Designing an antibody Fv against a PaaI family thioesterase

The target is a PaaI family thioesterase, or possibly one domain of it: MAQDQERAIATAAETWLPLFKQGVGHPARGGWADTLGGVDVAEVEAGRCVLELELDERHYQPNGVVQGGILSAVADAAMGMAIMTVQELGKVNTTIELKINFIRPAVKGRVRAVGSVVKQGRSVIFAEAEVYNAAGKLLAKATSSCLEIEAAPRA

The starting Fv has heavy (HC) and light (LC) chains, each numbered sequentially: VH: QVQLVQSGAEVKKPGSSVKVSCKASGGTLNYKPVSWVRQAPGQGLEWMGRILPVYGITNYAQKFQGRVTITADKSTSTAYMELSSLRSEDTAVYYCAREDVMKVKKDYVYVMAVWGQGTAVTVSS VL: DIQMTQSPSSLSASVGDRVTITCRASQSISSYLSWYQQKPGKAPKLLIYAASNLQSGVPSRFSGSGSGTDFTLTITSLQPEDFATYYCQQDYNAHLTFGQGTKVEIK

Predicted structure:
Amino acid sequence: MAQDQERAIATAAETWLPLFKQGVGHPARGGWADTLGGVDVAEVEAGRCVLELELDERHYQPNGVVQGGILSAVADAAMGMAIMTVQELGKVNTTIELKINFIRPAVKGRVRAVGSVVKQGRSVIFAEAEVYNAAGKLLAKATSSCLEIEAAPRA
Amino acid sequence: QVQLVQSGAEVKKPGSSVKVSCKASGGTLNYKPVSWVRQAPGQGLEWMGRILPVYGITNYAQKFQGRVTITADKSTSTAYMELSSLRSEDTAVYYCAREDVMKVKKDYVYVMAVWGQGTAVTVSS
Amino acid sequence: DIQMTQSPSSLSASVGDRVTITCRASQSISSYLSWYQQKPGKAPKLLIYAASNLQSGVPSRFSGSGSGTDFTLTITSLQPEDFATYYCQQDYNAHLTFGQGTKVEIK
């Protein structure tokens, strides 16, 4: 009983790390991510997740740079996935607030969104993310507040 | 010390469906993936799909997509596999397996560590 | 789906022989590969995980190697209880697949 509970808490990271690498179980895969041309899970560890996206002209606004919402989507996903690795199994999260500062214009090429848990509260979890281009330059920096909720049964 | 106990053998007619159960005793299925693997007589192992019961997340092998439905009842620690539109080629032993996580340096992998005893399903006209 | 091809499909060997079974993936799967042993009428048993890690309780005469697309299971001194069918299985993505199996028979 007590051993199962301790293992359940410890296994949130163990449960999700291999599944995320296999492409299972997070909003960075499927639907919106496919619409953006696919999002890769590059790194996962407890409290941290790195997503990558290949940007091209499909992601541009009319002035020839990447639309900020594209970077916002991958940053939010990276933070949400990082949070899942530290939540109790059976919990998920939903973003309450996302703030992002766009530091440098983004153009086509590969980008990395690094999401990290900052603080795990009782009901609200705080996270941050940085988005880098292929040259390692900072494109954007984000923070989020996410509400912890029970996972709903699928179907 | 978890054990997986499957439902008994079944004989089915072509075109019907079969639902095989897999119940955990001495532990739970709810927090680890449960895979379903079948083996036709004289043939190899064939992965059909998996479920992570606590979230209800499923993945199905392409061959079985549209014919297989994997579900779980968390309150009873029981997983189910239902295969529809049965054909004689579906005659096989059907296994459930709970996947356990193994740590490898800084990585984690799932392995099918705990297997049920198997359920023979015969499809004959 | 990632296809796993084992070679040979069957082999005959004597007690004490060194046996080598290979498994080839249709794309790189890094080291996300497991080996299972199955005896007639029994469920499979895990031997090796993550290409080269020996499962607890498995004799040290079993070893695994490889990464990328090519993997090998080796039994250094075949014992009577090792006559069985061996399967590789990849867990690189969510669509798990097994090799077709290699039957090891007594000569």
């Amino acid at each position: 009983m007590a051993q199962d509970q301790e293992r359940a808490i410890a296994t949130a990271a163990e449960t999700w790390l291999p599944l995320f690498k296999q492409g299972v179980g997070h909003p960075a895969r499927g639907g919106w991510a496919d619409t953006l041309g696919g999002v890769d899970v590059a790194e996962v560890e407890a409290g941290r997740c790195v997503l990558e996206l290949e940007l091209d002209e499909r992601h541009y606004q009319p002035n020839g740079v990447v639309q900020g919402g594209i970077l916002s989507a991958v940053a939010d996903a990276a933070m949400g996935m990082a949070i899942m690795t530290v939540q109790e199994l059976g919990k998920v999260n939903t973003t309450i607030e996302l703030k992002i500062n766009f530091i440098r214009p983004a153009v086509k090429g590969r980008v990395r969104a690094v999401g990290s848990v900052v603080k795990q509260g009782r009901s609200v979890i705080f996270a941050e993310a940085e988005v880098y281009n292929a040259a390692g330059k900072l494109l954007a920096k984000a923070t989020s507040s996410c509400l912890e909720i029970e996972a709903a049964p699928r179907a | 010390q978890v054990q997986l106990v499957q439902s008994g053998a079944e004989v089915k007619k072509p075109g019907s469906s079969v639902k095989v159960s897999c119940k955990a005793s001495g532990g739970t299925l709810n927090y680890k993936p449960v895979s379903w693997v079948r083996q036709a007589p004289g043939q190899g192992l064939e992965w059909m799909g998996r479920i992570l019961p606590v979230y209800g997340i499923t993945n199905y092998a392409q061959k079985f997509q549209g014919r297989v439905t994997i579900t779980a009842d968390k309150s009873t620690s029981t997983a189910y596999m239902e295969l529809s539109s049965l054909r004689s080629e579906d005659t096989a032993v059907y296994y459930c397996a709970r996947e356990d996580v193994m740590k490898v340096k800084k990585d984690y992998v799932y392995v099918m560590a705990v297997w049920g005893q198997g359920t023979a399903v015969t499809v004959s006209s | 789906d990632i296809q796993m091809t084992q070679s040979p499909s069957s082999l005959s060997a004597s007690v004490g022989d060194r046996v080598t079974i290979t498994c080839r993936a249709s794309q790189s799967i890094s080291s996300y590969l497991s080996w299972y042993q199955q005896k007639p009428g029994k469920a499979p048993k895990l031997l090796i995980y993550a290409a080269s890690n020996l499962q607890s309780g498995v004799p040290s005469r079993f070893s695994g190697s490889g990464s990328g697309t090519d993997f090998t299971l080796t039994i250094t001194s075949l014992q009577p209880e090792d006559f069985a069918t061996y399967y590789c299985q990849q867990d690189y993505n969510a669509h798990l697949t097994f090799g077709q199996g290699t039957k090891v028979e007594i000569k």

Every structure and outcome here is computed, and none is measured.

Round 1. HC Leu52, in CDR-H2, rests against target Trp16. Is HC Leu52→Phe likely to hurt the interaction?

Result: Yes, it likely hurts it badly, and the starting design remains the running best. The variant has no reliable modelled placement on the target. The larger, rigid ring may not fit these surroundings.

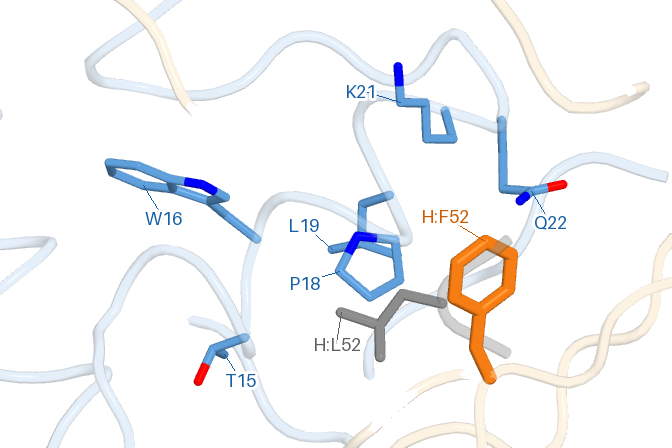
HC Leu52→Phe near target Thr15, Trp16 and Leu19, with the old side chain gray, the new one orange and target residues blue. These views use one predicted model apiece and draw its polar contacts as dashes; a bond that most other predictions lack is treated as absent in the text.

Round 2. HC Leu52→Phe returns alongside HC Ile51→Val, HC Thr58→Ile and LC Asp91→Gly. HC Leu52 touches target Trp16, its CDR-H2 companions make no lasting target contact, and LC Asp91 in CDR-L3 hydrogen-bonds through its backbone to target Gln22. Is this variant worse at binding than the running best?

Result: No, it is predicted to be better, and all four replacements carry forward. HC Phe52 lies against target Thr15 and Leu19, while HC Val51 and Ile58 form no persistent contacts. LC Gly91 keeps the backbone bond, which needs no side chain. HC Val54 now meets target Gly90, and HC Tyr55 trades a hydrogen bond to the target Lys91 backbone for one to Trp16. Since the phenylalanine fares poorly alone, its companions may help accommodate it, but none can be credited individually.

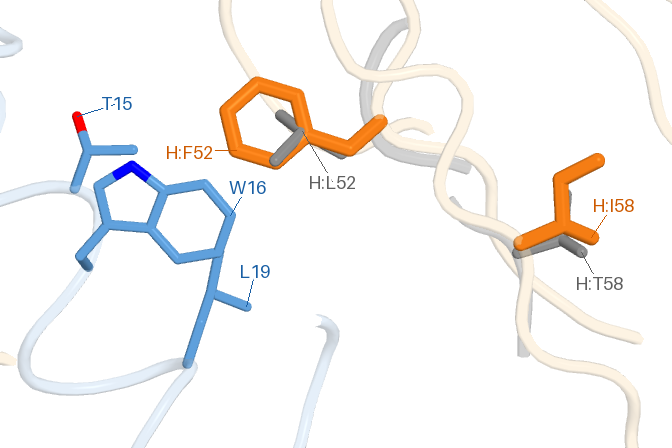
HC Leu52→Phe and HC Thr58→Ile, with target Thr15, Trp16 and Leu19.

Round 3. HC Tyr31 in CDR-H1 contacts target Glu6 and Leu89, HC Ile57 contacts target Trp16 and Gly25, HC Val101 contacts target Glu14, and LC Tyr32 grazes target Lys21. Would you expect HC Tyr31→Phe, HC Ile57→Phe, HC Val101→Tyr and LC Tyr32→Asp together to destabilise the complex?

Result: No, stability likely stays about the same, so the running best stands. HC Phe31 keeps only target Leu89, HC Phe57 keeps both partners, HC Tyr101 adds target Thr15, and LC Asp32 finds no steady partner. HC Pro33 gains target Leu19 and HC Phe52 gains target Trp16, but HC Tyr55 loses its bond to that tryptophan. Gains and losses may cancel.

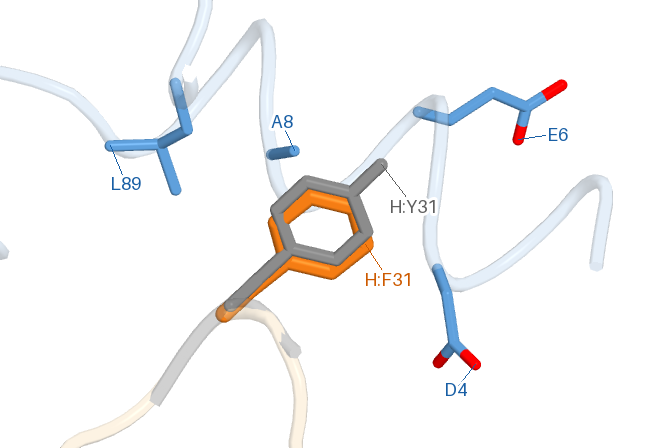
HC Tyr31→Phe, with target Asp4, Glu6, Ala8 and Leu89.

Round 4. HC Gly56, in CDR-H2, only brushes target Arg154. Is HC Gly56→Ala harmful or helpful?

Result: Neither, apparently, by prediction, and the glycine stays. Alanine brushes the same arginine, so its methyl group seems to bury little extra surface.

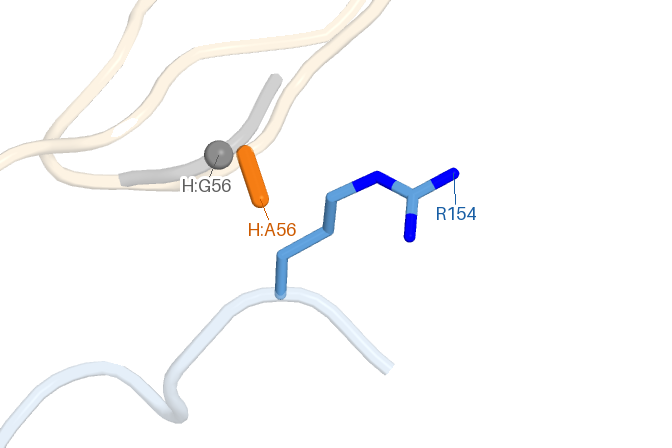
HC Gly56→Ala beside target Arg154.

Round 5. Could you tell me whether HC Gly56→Gln, a longer, polar replacement at that same glancing contact with target Arg154, is likely to hurt the interaction?

Result: No, the interaction probably stays much the same, and the replacement is not kept. Glutamine makes no lasting target contact. Together with the alanine result, this suggests a tolerant position at the rim of the interface.

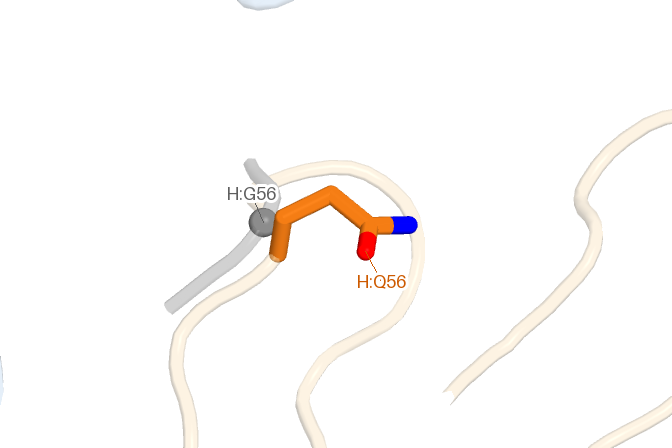
HC Gly56→Gln, with no target residue close enough to be drawn.

Round 6. HC Phe52 sits against Thr15 and Leu19 on a target helix. Does HC Phe52→Asn bind less well than the running best?

Result: Yes, it is predicted to be far worse, and the phenylalanine stays. No dependable binding arrangement emerges. A small polar amide is probably a poor substitute for a ring covering this largely nonpolar patch.

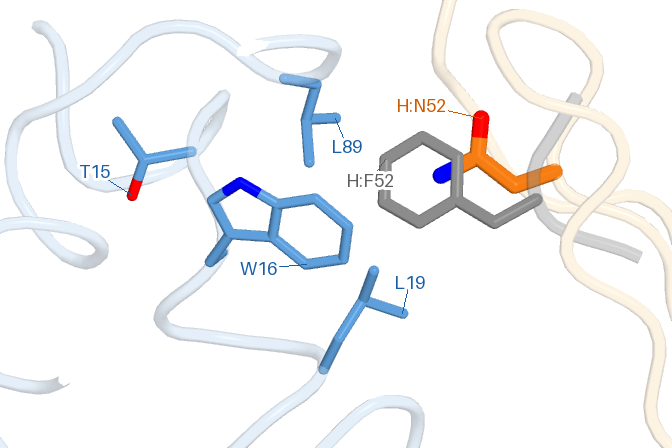
HC Phe52→Asn, with target Thr15, Trp16, Leu19 and Leu89.

Round 7. HC Tyr31 leans on target Glu6 and Leu89. Would you expect HC Tyr31→Ile to destabilise the complex?

Result: Yes, the complex is likely much less stable, so the tyrosine is retained. Isoleucine still reaches target Leu89, but the Glu6 contact goes and the binder shifts. Phenylalanine also loses Glu6 in round 3 without an overall penalty, albeit among other replacements, so the flat aromatic shape may matter more than that contact.

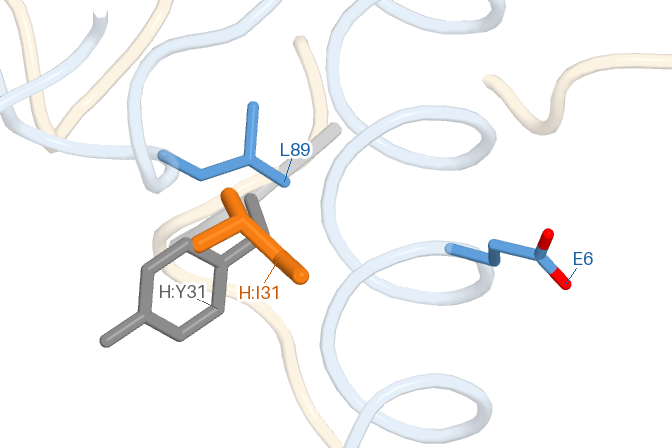
HC Tyr31→Ile, with target Glu6 and Leu89.

Round 8. LC Leu96, in CDR-L3, makes marginal contact with target Gln22. Does LC Leu96→Phe harm or help?

Result: Neither, apparently: predicted binding is similar, and the leucine stays. The ring is just as marginal, and the backbone-to-backbone hydrogen bond between LC Ala94 and target Gln22 disappears. The contacts do not explain why that loss costs so little.

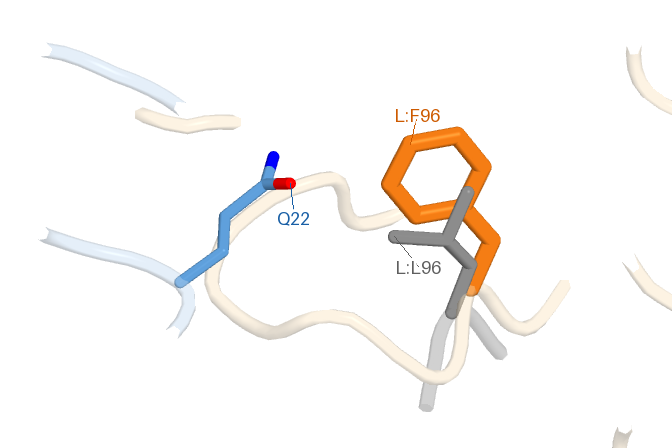
HC-adjacent loop aside, this view shows LC Leu96→Phe beside target Gln22.

Round 9. HC Ile57, in CDR-H2, lies against target Trp16 and Gly25. Is HC Ile57→Leu likely to hurt the interaction?

Result: No, it probably changes little, and the running best is unchanged. Leucine keeps both contacts, as phenylalanine does in round 3. This spot seems to accept hydrophobic side chains of several shapes.

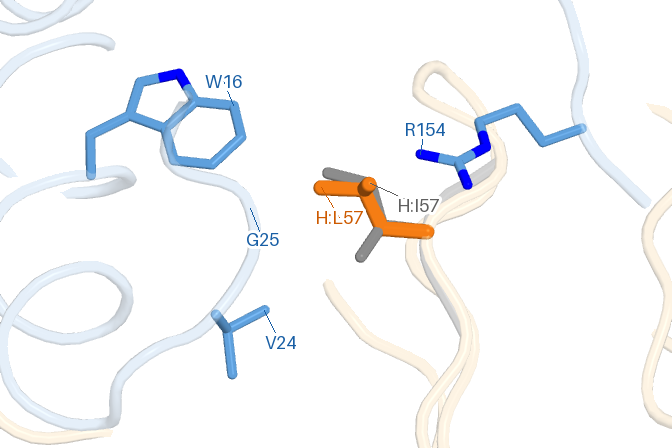
HC Ile57→Leu, with target Trp16, Val24, Gly25 and Arg154.

Round 10. HC Val51 has no steady partner, HC Phe52 covers target Thr15 and Leu19, and LC Leu96 grazes target Gln22. HC Tyr110, in CDR-H3, hydrogen-bonds to the target Thr15 backbone and presses on Pro18 and Leu19. Is a variant with HC Val51→Ile, HC Phe52→Leu, HC Tyr110→Val and LC Leu96→Phe worse at binding than the running best?

Result: Yes, far worse by prediction, and none is kept. HC Leu52 only skims the ring's former partners, and HC Val110, lacking a hydroxyl, retains only target Pro18. HC Ile51 and LC Phe96 add no contacts. HC Tyr55 swaps its target Trp16 bond back for the Lys91 backbone, HC Val54 leaves target Gly90, and LC Ala94 loses its bond to target Gln22. Removing two rings from the helix is a plausible cause, though neither replacement is isolated.

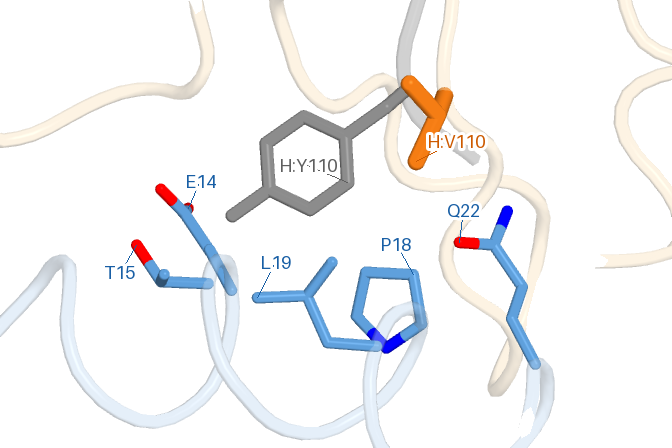
HC Tyr110→Val, with target Glu14, Thr15, Pro18, Leu19 and Gln22.

Round 11. HC Tyr108, in CDR-H3, covers target Glu14, Leu17 and Pro18. HC Thr28 and LC Tyr32 lightly touch target Glu6 and Lys21 respectively, and the LC Gly91 backbone bonds to target Gln22. Would you expect HC Thr28→Pro, HC Tyr108→Lys, LC Tyr32→Val and LC Gly91→Asn to destabilise the complex?

Result: Yes, it is likely destabilised severely, and the set is discarded. The model cannot place this binder with confidence. Proline or the loss of glycine could alter a loop's shape, but the cause cannot be singled out.

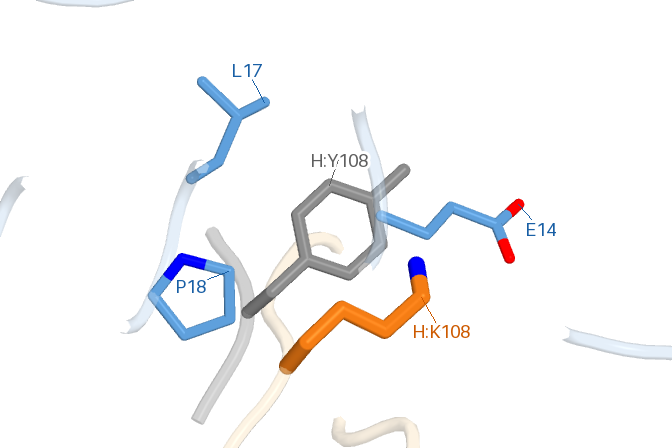
HC Tyr108→Lys, with target Glu14, Leu17 and Pro18.

Round 12. HC Tyr31 contacts target Glu6 and Leu89, HC Tyr108 and Tyr110 together cover target Glu14, Thr15 and Leu17 to Leu19, and LC Ala94 bonds backbone to backbone with target Gln22. Is combining HC Tyr31→Asp, HC Tyr108→Ile, HC Tyr110→Val and LC Ala94→Ile harmful or helpful?

Result: Very harmful, the prediction suggests, so the running best holds. The binder shifts. HC Asp31 merely grazes target Thr15 and Leu89, HC Ile108 keeps only target Pro18, and HC Val110 touches target Pro18, Leu19 and Gln22 without the Thr15 bond. HC Arg50 loses its hydrogen bond to target Gln22. LC Ile94 keeps its bond and adds target Gly23, and HC Phe52, Val54 and Val101 gain contacts, but these apparently cannot compensate. Given round 7, losing the ring at HC 31 may contribute.

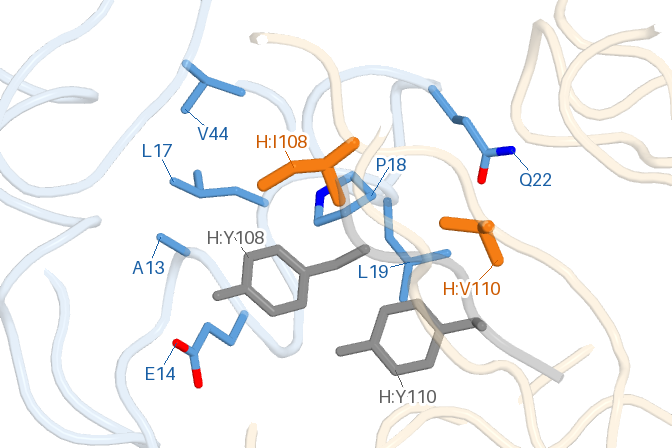
HC Tyr110→Val and HC Tyr108→Ile, with target Glu14, Leu17, Pro18, Leu19 and Gln22.

Round 13. HC Tyr108 rests on target Glu14, Leu17 and Pro18. Could you tell me whether HC Tyr108→Gly is likely to hurt the interaction?

Result: No, it should actually help, and the variant becomes the running best. Glycine hardly touches target Leu17 and Pro18, but HC Lys103 now lies against target Glu14 and forms a salt bridge with it, while HC Phe52 gains target Trp16. Removing the ring may give CDR-H3 the room or flexibility to pair those charges. The earlier lysine and isoleucine lack glycine's backbone freedom, though both come with other replacements.

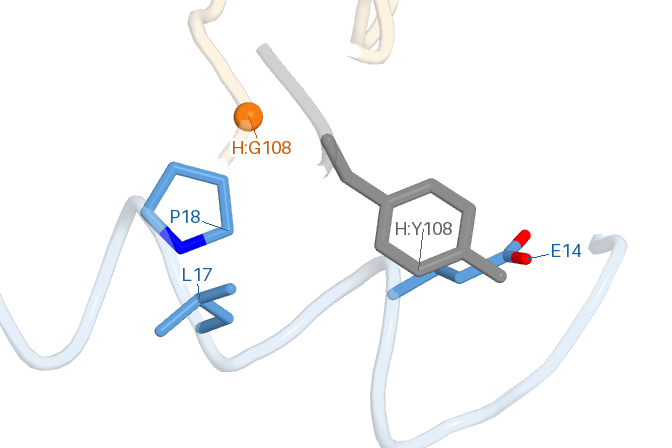
HC Tyr108→Gly, with target Glu14, Leu17 and Pro18.

Round 14. HC Tyr55 nestles among target Trp16, Leu89, Gly90, Val92 and Ala151, hydrogen-bonding to Trp16 and the Gly90 backbone. HC Ile58 grazes target Arg154, HC Val109 target Pro18, and LC Tyr92 target Lys21 and Gln22. Do HC Tyr55→Ser, HC Ile58→Glu, HC Val109→Leu and LC Tyr92→Leu leave binding worse than in the running best?

Result: Yes, predicted binding is far worse, with no trustworthy placement, and the set is dropped. Serine keeps a hydroxyl but lacks tyrosine's reach and surface, making it the likeliest cause, though it is not tested alone.

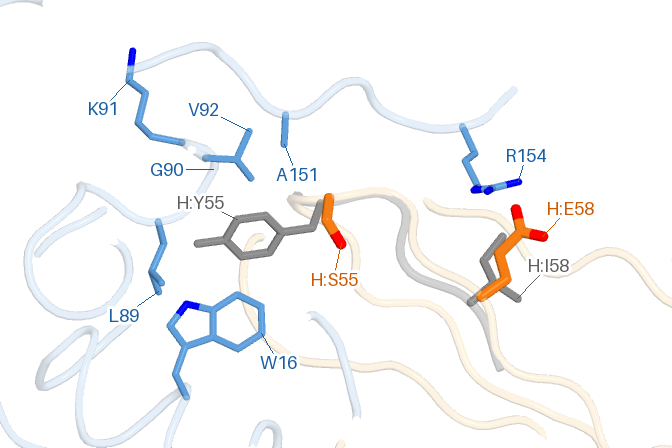
HC Tyr55→Ser and HC Ile58→Glu laid onto the earlier design's pose, with target Trp16, Leu89, Gly90, Val92, Ala151 and Arg154.

The overall best comes from round 13 and carries HC Ile51→Val, HC Leu52→Phe, HC Thr58→Ile, HC Tyr108→Gly and LC Asp91→Gly. Its interface is confidently modelled, and it is predicted to bind far better than the start.

Its sequence is: VH: QVQLVQSGAEVKKPGSSVKVSCKASGGTLNYKPVSWVRQAPGQGLEWMGRVFPVYGIINYAQKFQGRVTITADKSTSTAYMELSSLRSEDTAVYYCAREDVMKVKKDGVYVMAVWGQGTAVTVSS VL: DIQMTQSPSSLSASVGDRVTITCRASQSISSYLSWYQQKPGKAPKLLIYAASNLQSGVPSRFSGSGSGTDFTLTITSLQPEDFATYYCQQGYNAHLTFGQGTKVEIK

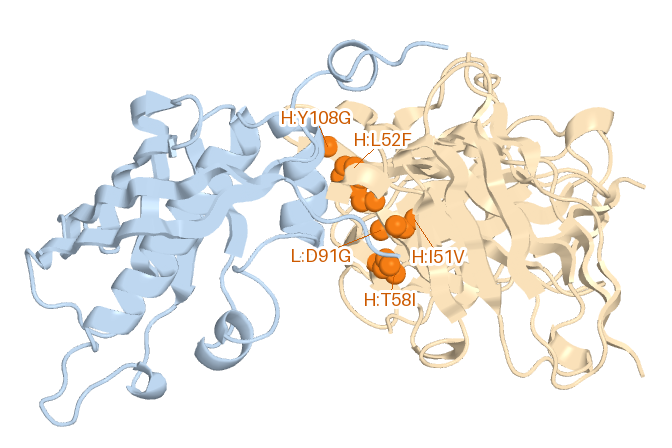
The whole final complex, with the target pale blue, the binder pale orange and side chains that differ from the start as orange spheres.

The predictions favor aromatic cover of the target's helix from Thr15 to Leu19 and its loop around Leu89. That means a ring at HC 31, tyrosines at HC 55 and 110 that both pack and hydrogen-bond, and phenylalanine at HC 52 when accompanied by its round 2 partners. They also favor glycine at HC 108, with HC Lys103 pairing with target Glu14. Target Gln22 is held by HC Arg50 and the backbones of LC 91 and 94. HC 57 accepts varied hydrophobic residues, while the replacements tried at HC 56 and LC 96 offer no gain. The predictions argue against small or polar substitutes for the rings at HC 31 and 52, and probably at HC 55 and 110, where the evidence comes only from combined replacements.